A phenylalanine juts from a helix in the middle of the site, among nonpolar side chains and two turns from a glutamine. It belongs to the target, a DNA-binding protein from Enterobacterales, and the binder was a nanobody. All structures and binding outcomes here came from computation, not from experiment.

Target sequence: MAKSVLHDDAMVQLLKDSPDFAPVYLHQAFIEIDEPGGYEAFMLALRHVIEASGGMTVIAKRAGISRESLYKSLSPNGNPSFKRIAEVASATGYPISRIATAGLNDNTRPHQAAL

Starting nanobody: QVQLVESGGGLVQAGGSLRLSCAASGRTSSIFFAAWFRRAPGKEREFVAAIAWGGDNTYYTDSVKGRFTISRDHAKNTVSLQMNSLRPEDTAVYYCAAVLYDRERLERSASWGQGTRVTVSA

Computed backbone of the complex, before any changes:
């Protein structure tokens, strides 16, 4: 059986099929970042969103870094700067400020700020 | 290895209500989210509602806000979707899903139930 392949593919496919879920997924992982293992969990969630949003090559180009550097930054042993994390998040279309606010139940509220 | 079993689907007239239930068993401590998705005939599967296992934050797609309520029973490891003011466009197969995180293995995955059919007649 290919459990890890099927489950990983299923998670990425879920995000491809339901783009509206991506900010929900990222937001919850982000607000749990201080829990034990929470940083690694957030970085993994970001990797899944990257894979659903065009893949490592596309996102690395948008973020202005090599694909290899992006992969290393997202690995369990990676230690990217906060600036690097912010750049990568922005490249997915979900900058950290949007991730941080995605769960505030203001989906019906008019957009309040210029982008 | 989380198993999910949905129940509560059926036929209902527009304006009516149904309550879907999803029973989770196995390594439920790995659950990060429980969520409902639906697939209408001829359409792609879409997100409906989610509840985070930590802190019980809830999330809804716009078309169901104010009509659907997701909740969980912490003691029974069940997730429910109360669907009120149902409309014909809510007709779909509803799937319970769990987003899992194994912190020791640093793996995320998803488990799905078999689906339960909801039909809303005009």
């Amino acid at each position: 059986m290919a459990k890890s392949v099927l489950h990983d593919d299923a998670m990425v496919q879920l995000l491809k099929d339901s783009p509206d879920f991506a900010p929900v997924y990222l937001h919850q992982a982000f607000i749990e970042i201080d829990e034990p293992g929470g940083y690694e969990a957030f970085m993994l969630a970001l990797r899944h969103v990257i894979e659903a949003s065009g893949g490592m090559t596309v996102i690395a180009k948008r973020a202005g870094i090599s694909r290899e550097s992006l992969y290393k930054s997202l690995s369990p042993n990676g230690n990217p700067s906060f600036k690097r994390i912010a750049e990568v998040a922005s490249a997915t279309g979900y900058p950290i400020s949007r991730i941080a606010t995605a769960g505030l139940n203001d989906n019906t509220r008019p957009h309040q700020a210029a982008l | 290895q989380v198993q999910l079993v949905e129940s509560g689907g059926g036929l209902v007239q527009a304006g009516g209500s149904l309550r879907l239930s999803c029973a989770a068993s196995g390594r439920t401590s790995s659950i990060f989210f429980a969520a409902w998705f639906r697939r209408a005939p001829g359409k792609e599967r879409e997100f409906v509602a989610a509840i985070a296992w930590g802190g019980d934050n809830t999330y809804y797609t716009d078309s169901v806000k104010g009509r659907f309520t997701i909740s969980r029973d912490h003691a029974k490891n069940t997730v429910s979707l109360q669907m009120n003011s149902l409309r014909p466009e809510d007709t779909a197969v509803y799937y319970c899903a769990a987003v899992l995180y194994d912190r020791e293995r640093l793996e995320r995955s998803a488990s799905w139930g078999q689906g339960t059919r909801v039909t809303v007649s005009a």

Residues are numbered sequentially along each chain, with no antibody scheme. Each round put one mutation into the template, the best design up to that point.

## Round 1: F33W

Phe33 in CDR1, which lay against the target's Phe21, Val24, Tyr25 and Gln28, became tryptophan. Our calculations indicated that F33W disfavored complex formation, and it was dropped. Trp33 kept only Val24 and Gln28, and the binder's Phe32 and Val99 also lost contacts, suggesting that the larger ring crowded the site.

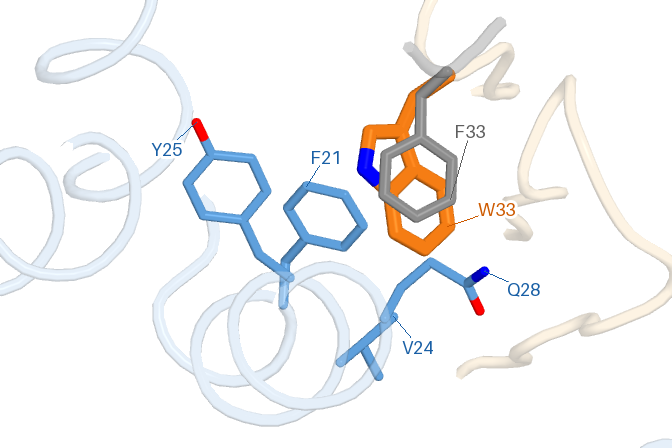
F33W, with the old side chain in gray, the new one in orange and target Phe21, Val24, Tyr25 and Gln28 in blue. In every panel, a dashed line is a polar contact in that particular model; the discussion ignores those that don't recur across predictions.

## Round 2: A50M

Ala50 in CDR2, which just grazed target Phe21, became methionine. Predicted engagement of the target waned, so alanine stayed. Met50 reached target Phe21, Val24 and Gln28, but the binder's Phe32 and Phe33 gave up some packing. The added bulk may have unseated CDR1.

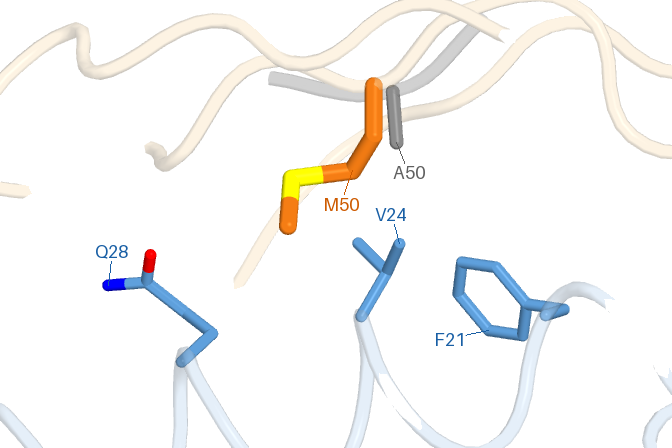
A50M beside target Phe21, Val24 and Gln28.

## Round 3: R103F

Arg103 in CDR3, hydrogen-bonded to the backbone of target Pro36, became phenylalanine. Computed affinity was similar to that of the template, which was retained. Phe103 rested on target Pro36 and Gly37, perhaps making up in packing what it lost in hydrogen bonding.

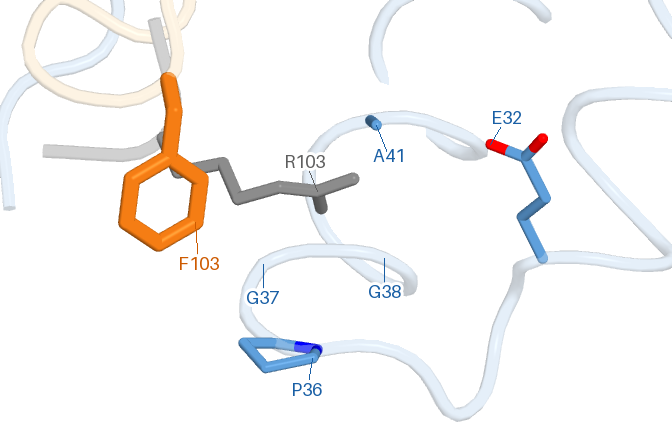
R103F with target Glu32, Pro36, Gly37 and Ala41.

## Round 4: A110P

Ala110 in CDR3, which had no lasting contact with the target, became proline. In the models this seemed to help binding, and A110P entered the template. Pro110 settled against target Ala10 and Met11, while the binder's Arg45 gained a backbone hydrogen bond to target Ser18. The ring probably covered nonpolar surface beyond alanine's reach and may have stiffened the loop.

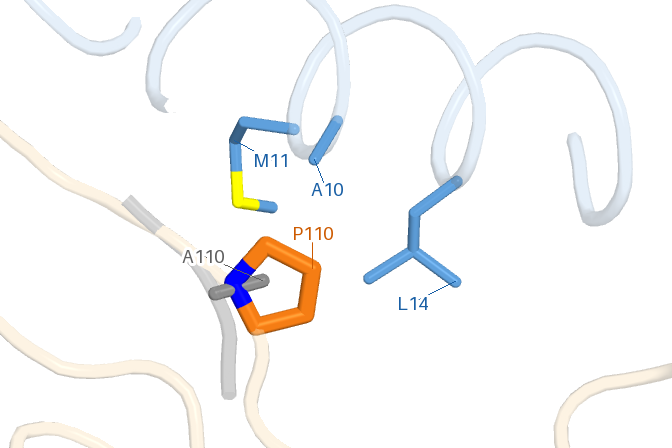
A110P next to target Ala10, Met11 and Leu14.

## Round 5: E107Q

Glu107 in CDR3 became glutamine. It had touched target Ser4 and His7, hydrogen-bonding to the serine's backbone and to the histidine. Adding E107Q was expected to make binding little different, and it was not kept. Gln107 touched only Ser4, but the binder's Ser109 picked up a hydrogen bond to His7, which may have compensated.

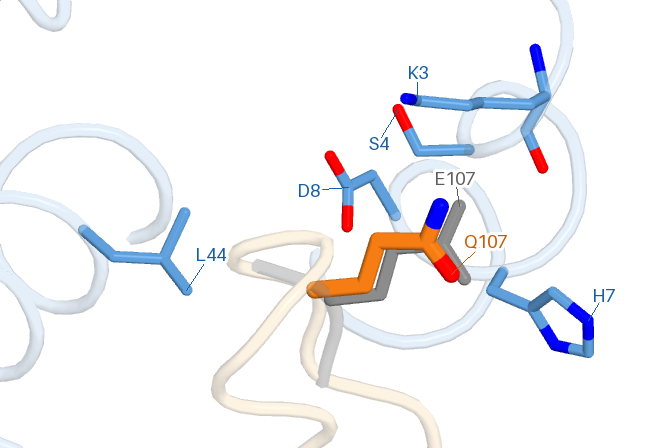
E107Q among target Lys3, Ser4, His7 and Asp8.

## Round 6: Y59T

Tyr59 in CDR2 became threonine. It had leaned on target Val24, His27 and Gly103 and hydrogen-bonded to Gln28. Our calculations indicated that Y59T strongly disfavored complex formation, so tyrosine stayed. Thr59 held Val24 and Gly103 but lost His27 and Gln28. Threonine also has a hydroxyl, but it was probably too short to span this stretch of helix.

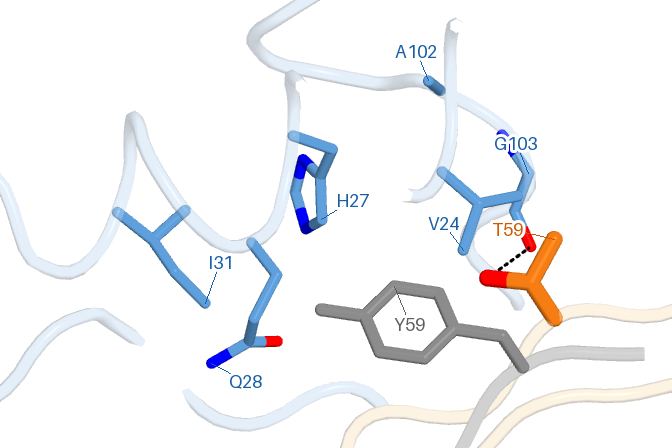
Y59T with target Val24, His27, Gln28 and Gly103.

## Round 7: F33W

Tryptophan replaced Phe33 again, now in the template carrying Pro110, where the phenylalanine still met target Phe21, Val24, Tyr25 and Gln28. Modelled engagement waned sharply, and the mutation was discarded. Trp33 lost Tyr25, the nanobody shifted on the target, and its Val99 came away from Phe21. Excess bulk was again the likely cause.

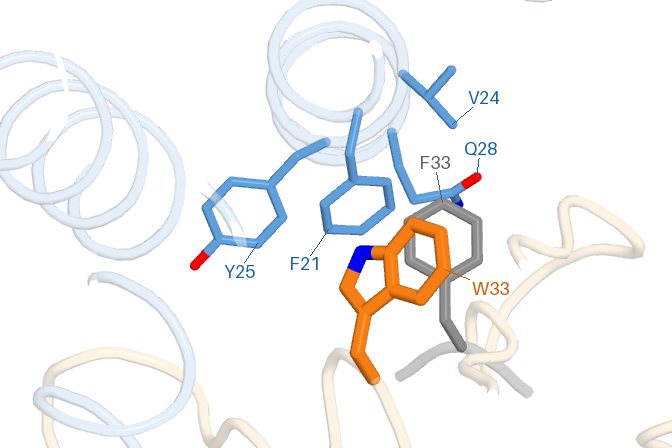
F33W in the Pro110 background, with target Phe21, Val24, Tyr25 and Gln28.

## Round 8: F33H

Phe33, with the same four target neighbors, became histidine. The variant's predicted affinity was lower than the template's, so it was set aside. His33 kept Val24 and Gln28 but lost the aromatic Phe21 and Tyr25. A polar ring probably suited this greasy surface poorly, despite its smaller size.

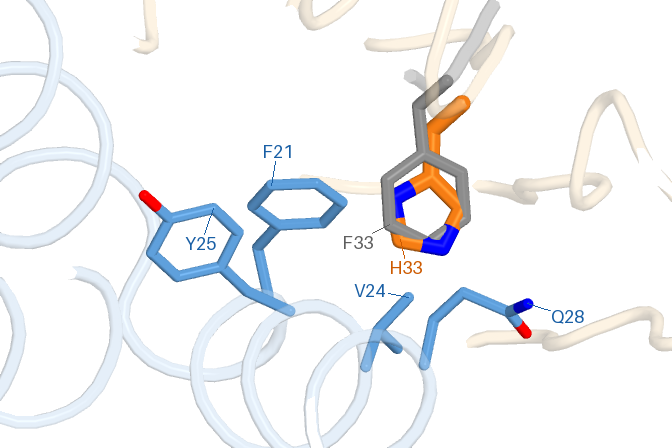
F33H facing target Phe21, Val24, Tyr25 and Gln28.

## Round 9: F32L

Phe32 in CDR1, which covered target Tyr25, Gln28, Ala29 and Glu32, became leucine. This seemed to hurt modelled binding and was not carried forward. Leu32 merely brushed Glu32, and the binder's Asn57 lost its hydrogen bond to Gln28. A broad, flat ring appeared necessary to bridge these helical turns.

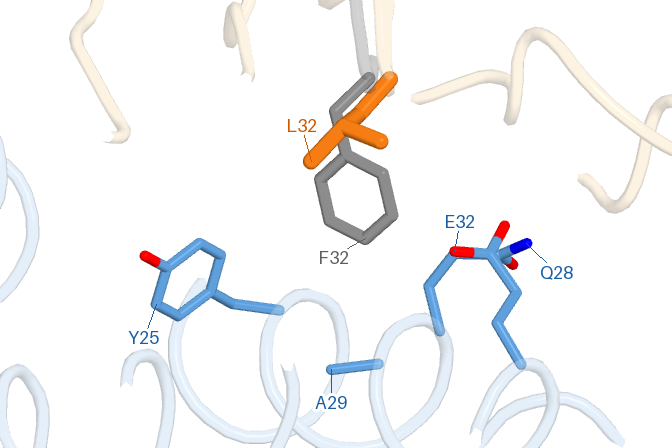
F32L alongside target Tyr25, Gln28, Ala29 and Glu32.

## Round 10: F33Y

Phe33, still against target Phe21, Val24, Tyr25 and Gln28, became tyrosine. Adding F33Y was expected to weaken binding, and the template stood. Tyr33 lost Val24, the binder's Phe32 left Tyr25, and its Asn57 no longer bonded to Gln28. The extra hydroxyl may have been hard to fit or costly to bury.

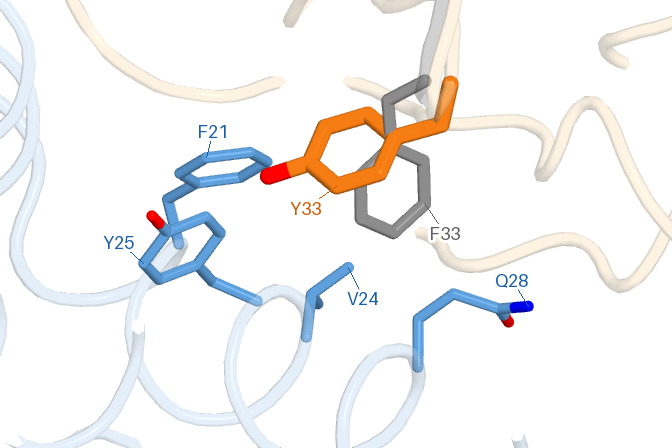
F33Y with target Phe21, Val24, Tyr25 and Gln28.

## Round 11: V99Y

Val99 in CDR3, tucked against target Met11 and Phe21, became tyrosine. Our calculations indicated that V99Y heavily disfavored complex formation, so valine stayed. Tyr99 kept both partners and added target Leu14, but the binder's Ala52 and Asn57 lost hold of target Gln28, and its Phe32 left Ala29. The large ring probably wedged those loops away.

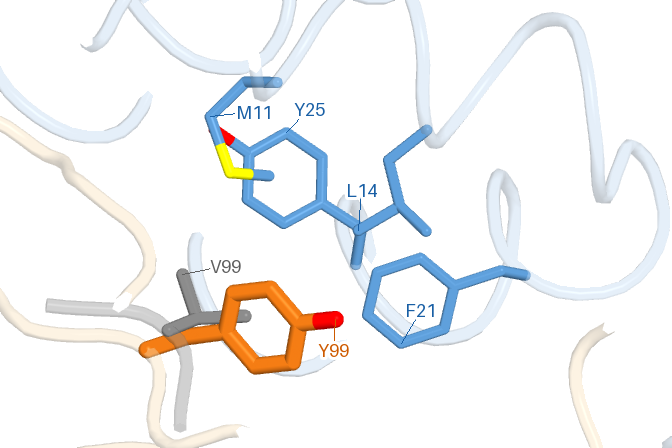
V99Y among target Met11, Leu14, Phe21 and Tyr25.

## Round 12: R105K

Arg105 in CDR3, without a stable target contact in this template, became lysine. Computed affinity was similar, and the template was left alone. Lys105 found no regular partner either, and keeping the same charge away from the contact surface presumably changed little.

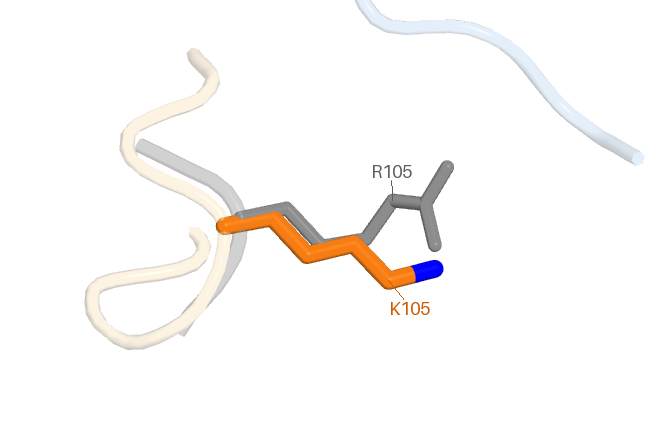
R105K, with no target residue near enough to draw.

## Round 13: F33L

Leucine replaced Phe33 in its place against target Phe21, Val24, Tyr25 and Gln28. This seemed to help predicted binding, and F33L joined A110P in the template. Leu33 touched only Phe21 and Gln28, so the contacts alone did not explain the gain. Since tryptophan, tyrosine and histidine all ranked below phenylalanine, the position may prefer a side chain that is both compact and wholly nonpolar.

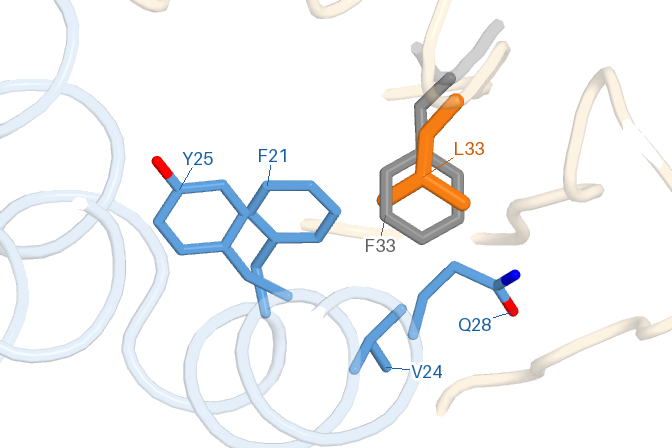
F33L beside target Phe21, Val24, Tyr25 and Gln28.

## Round 14: Y101F

Tyr101 in CDR3, resting on target Ala41, became phenylalanine. Adding Y101F was expected to leave binding much the same, and tyrosine was retained. Phe101 still rested on Ala41, suggesting that the hydroxyl contributed little in this template.

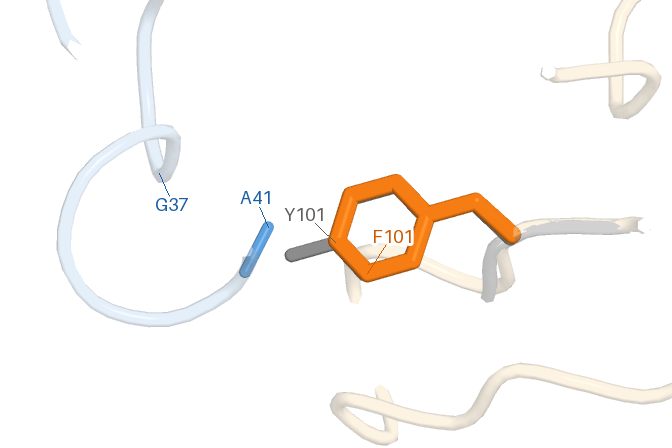
Y101F near target Gly37 and Ala41.

## Round 15: R108F

Arg108 in CDR3, which lay along target Tyr25 and Leu44, became phenylalanine. Our calculations indicated that R108F favored complex formation, and it was added to the template. Phe108 kept both contacts and gained target Met11, Ala41 and His48, while the binder's Tyr101 formed a hydrogen bond to the backbone of target Gly37. This largely hydrophobic pocket between helices probably accepted a neutral ring more readily than a charge.

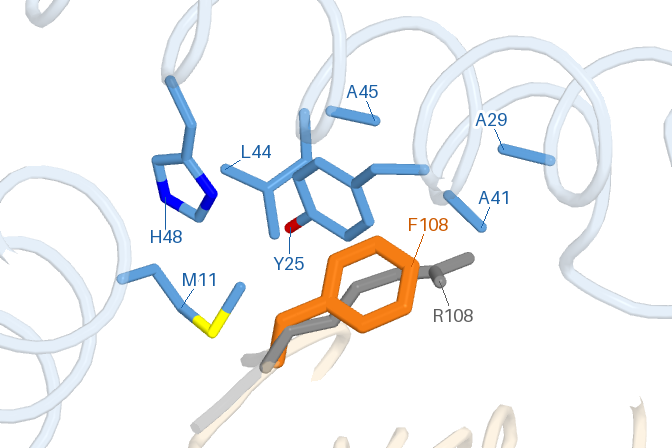
R108F surrounded by target Met11, Tyr25, Ala41, Leu44 and His48.

## Round 16: P110I

Pro110 in CDR3, set against target Ala10 and Met11, became isoleucine. Predicted engagement persisted almost unchanged, so proline stayed. Ile110 touched only Met11. Its similar showing suggested that nonpolar contact mattered more here than proline's rigidity.

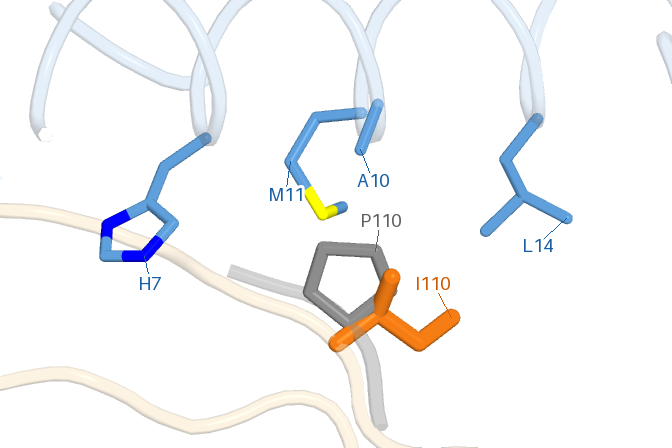
P110I with target His7, Ala10, Met11 and Leu14.

## The final design and the target's preferences

The best design was F33L/R108F/A110P. Its predicted binding was far better than the starting nanobody's, and its interface was modelled with confidence.

Final nanobody: QVQLVESGGGLVQAGGSLRLSCAASGRTSSIFLAAWFRRAPGKEREFVAAIAWGGDNTYYTDSVKGRFTISRDHAKNTVSLQMNSLRPEDTAVYYCAAVLYDRERLEFSPSWGQGTRVTVSA

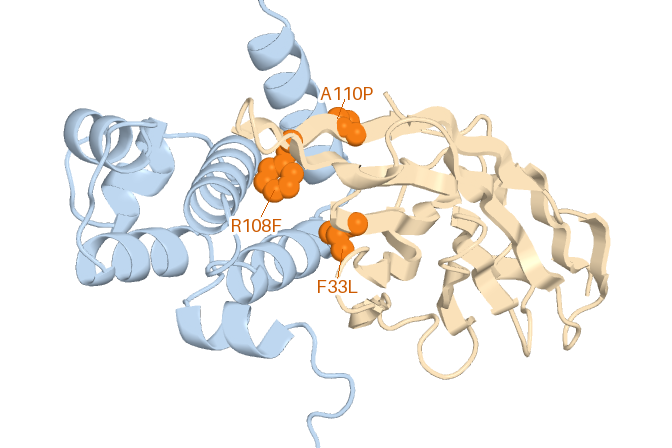
The whole final complex, with the target in pale blue, the binder in pale orange and the F33L/R108F/A110P side chains as orange spheres.

The predictions favored well-fitted nonpolar side chains over the target's Met11, Leu14, Phe21 and Tyr25. On the binder, that meant leucine at 33, valine at 99, phenylalanine at 108 and proline or isoleucine at 110. Framework Phe37, Phe47 and Trp112 also covered this face, though they were never varied. Around target Gln28, the models favored keeping the binder's aromatic Phe32 and its long, hydrogen-bonding Tyr59.

Binder positions 101, 103, 105 and 107 each tolerated the one substitution tried. The predictions argued against larger or more polar rings at 33, added bulk at 50 or 99, and smaller side chains at 32 or 59. They did not reward extra contact at one position when it cost the CDR1 and CDR2 loops their hold on the helix carrying Gln28.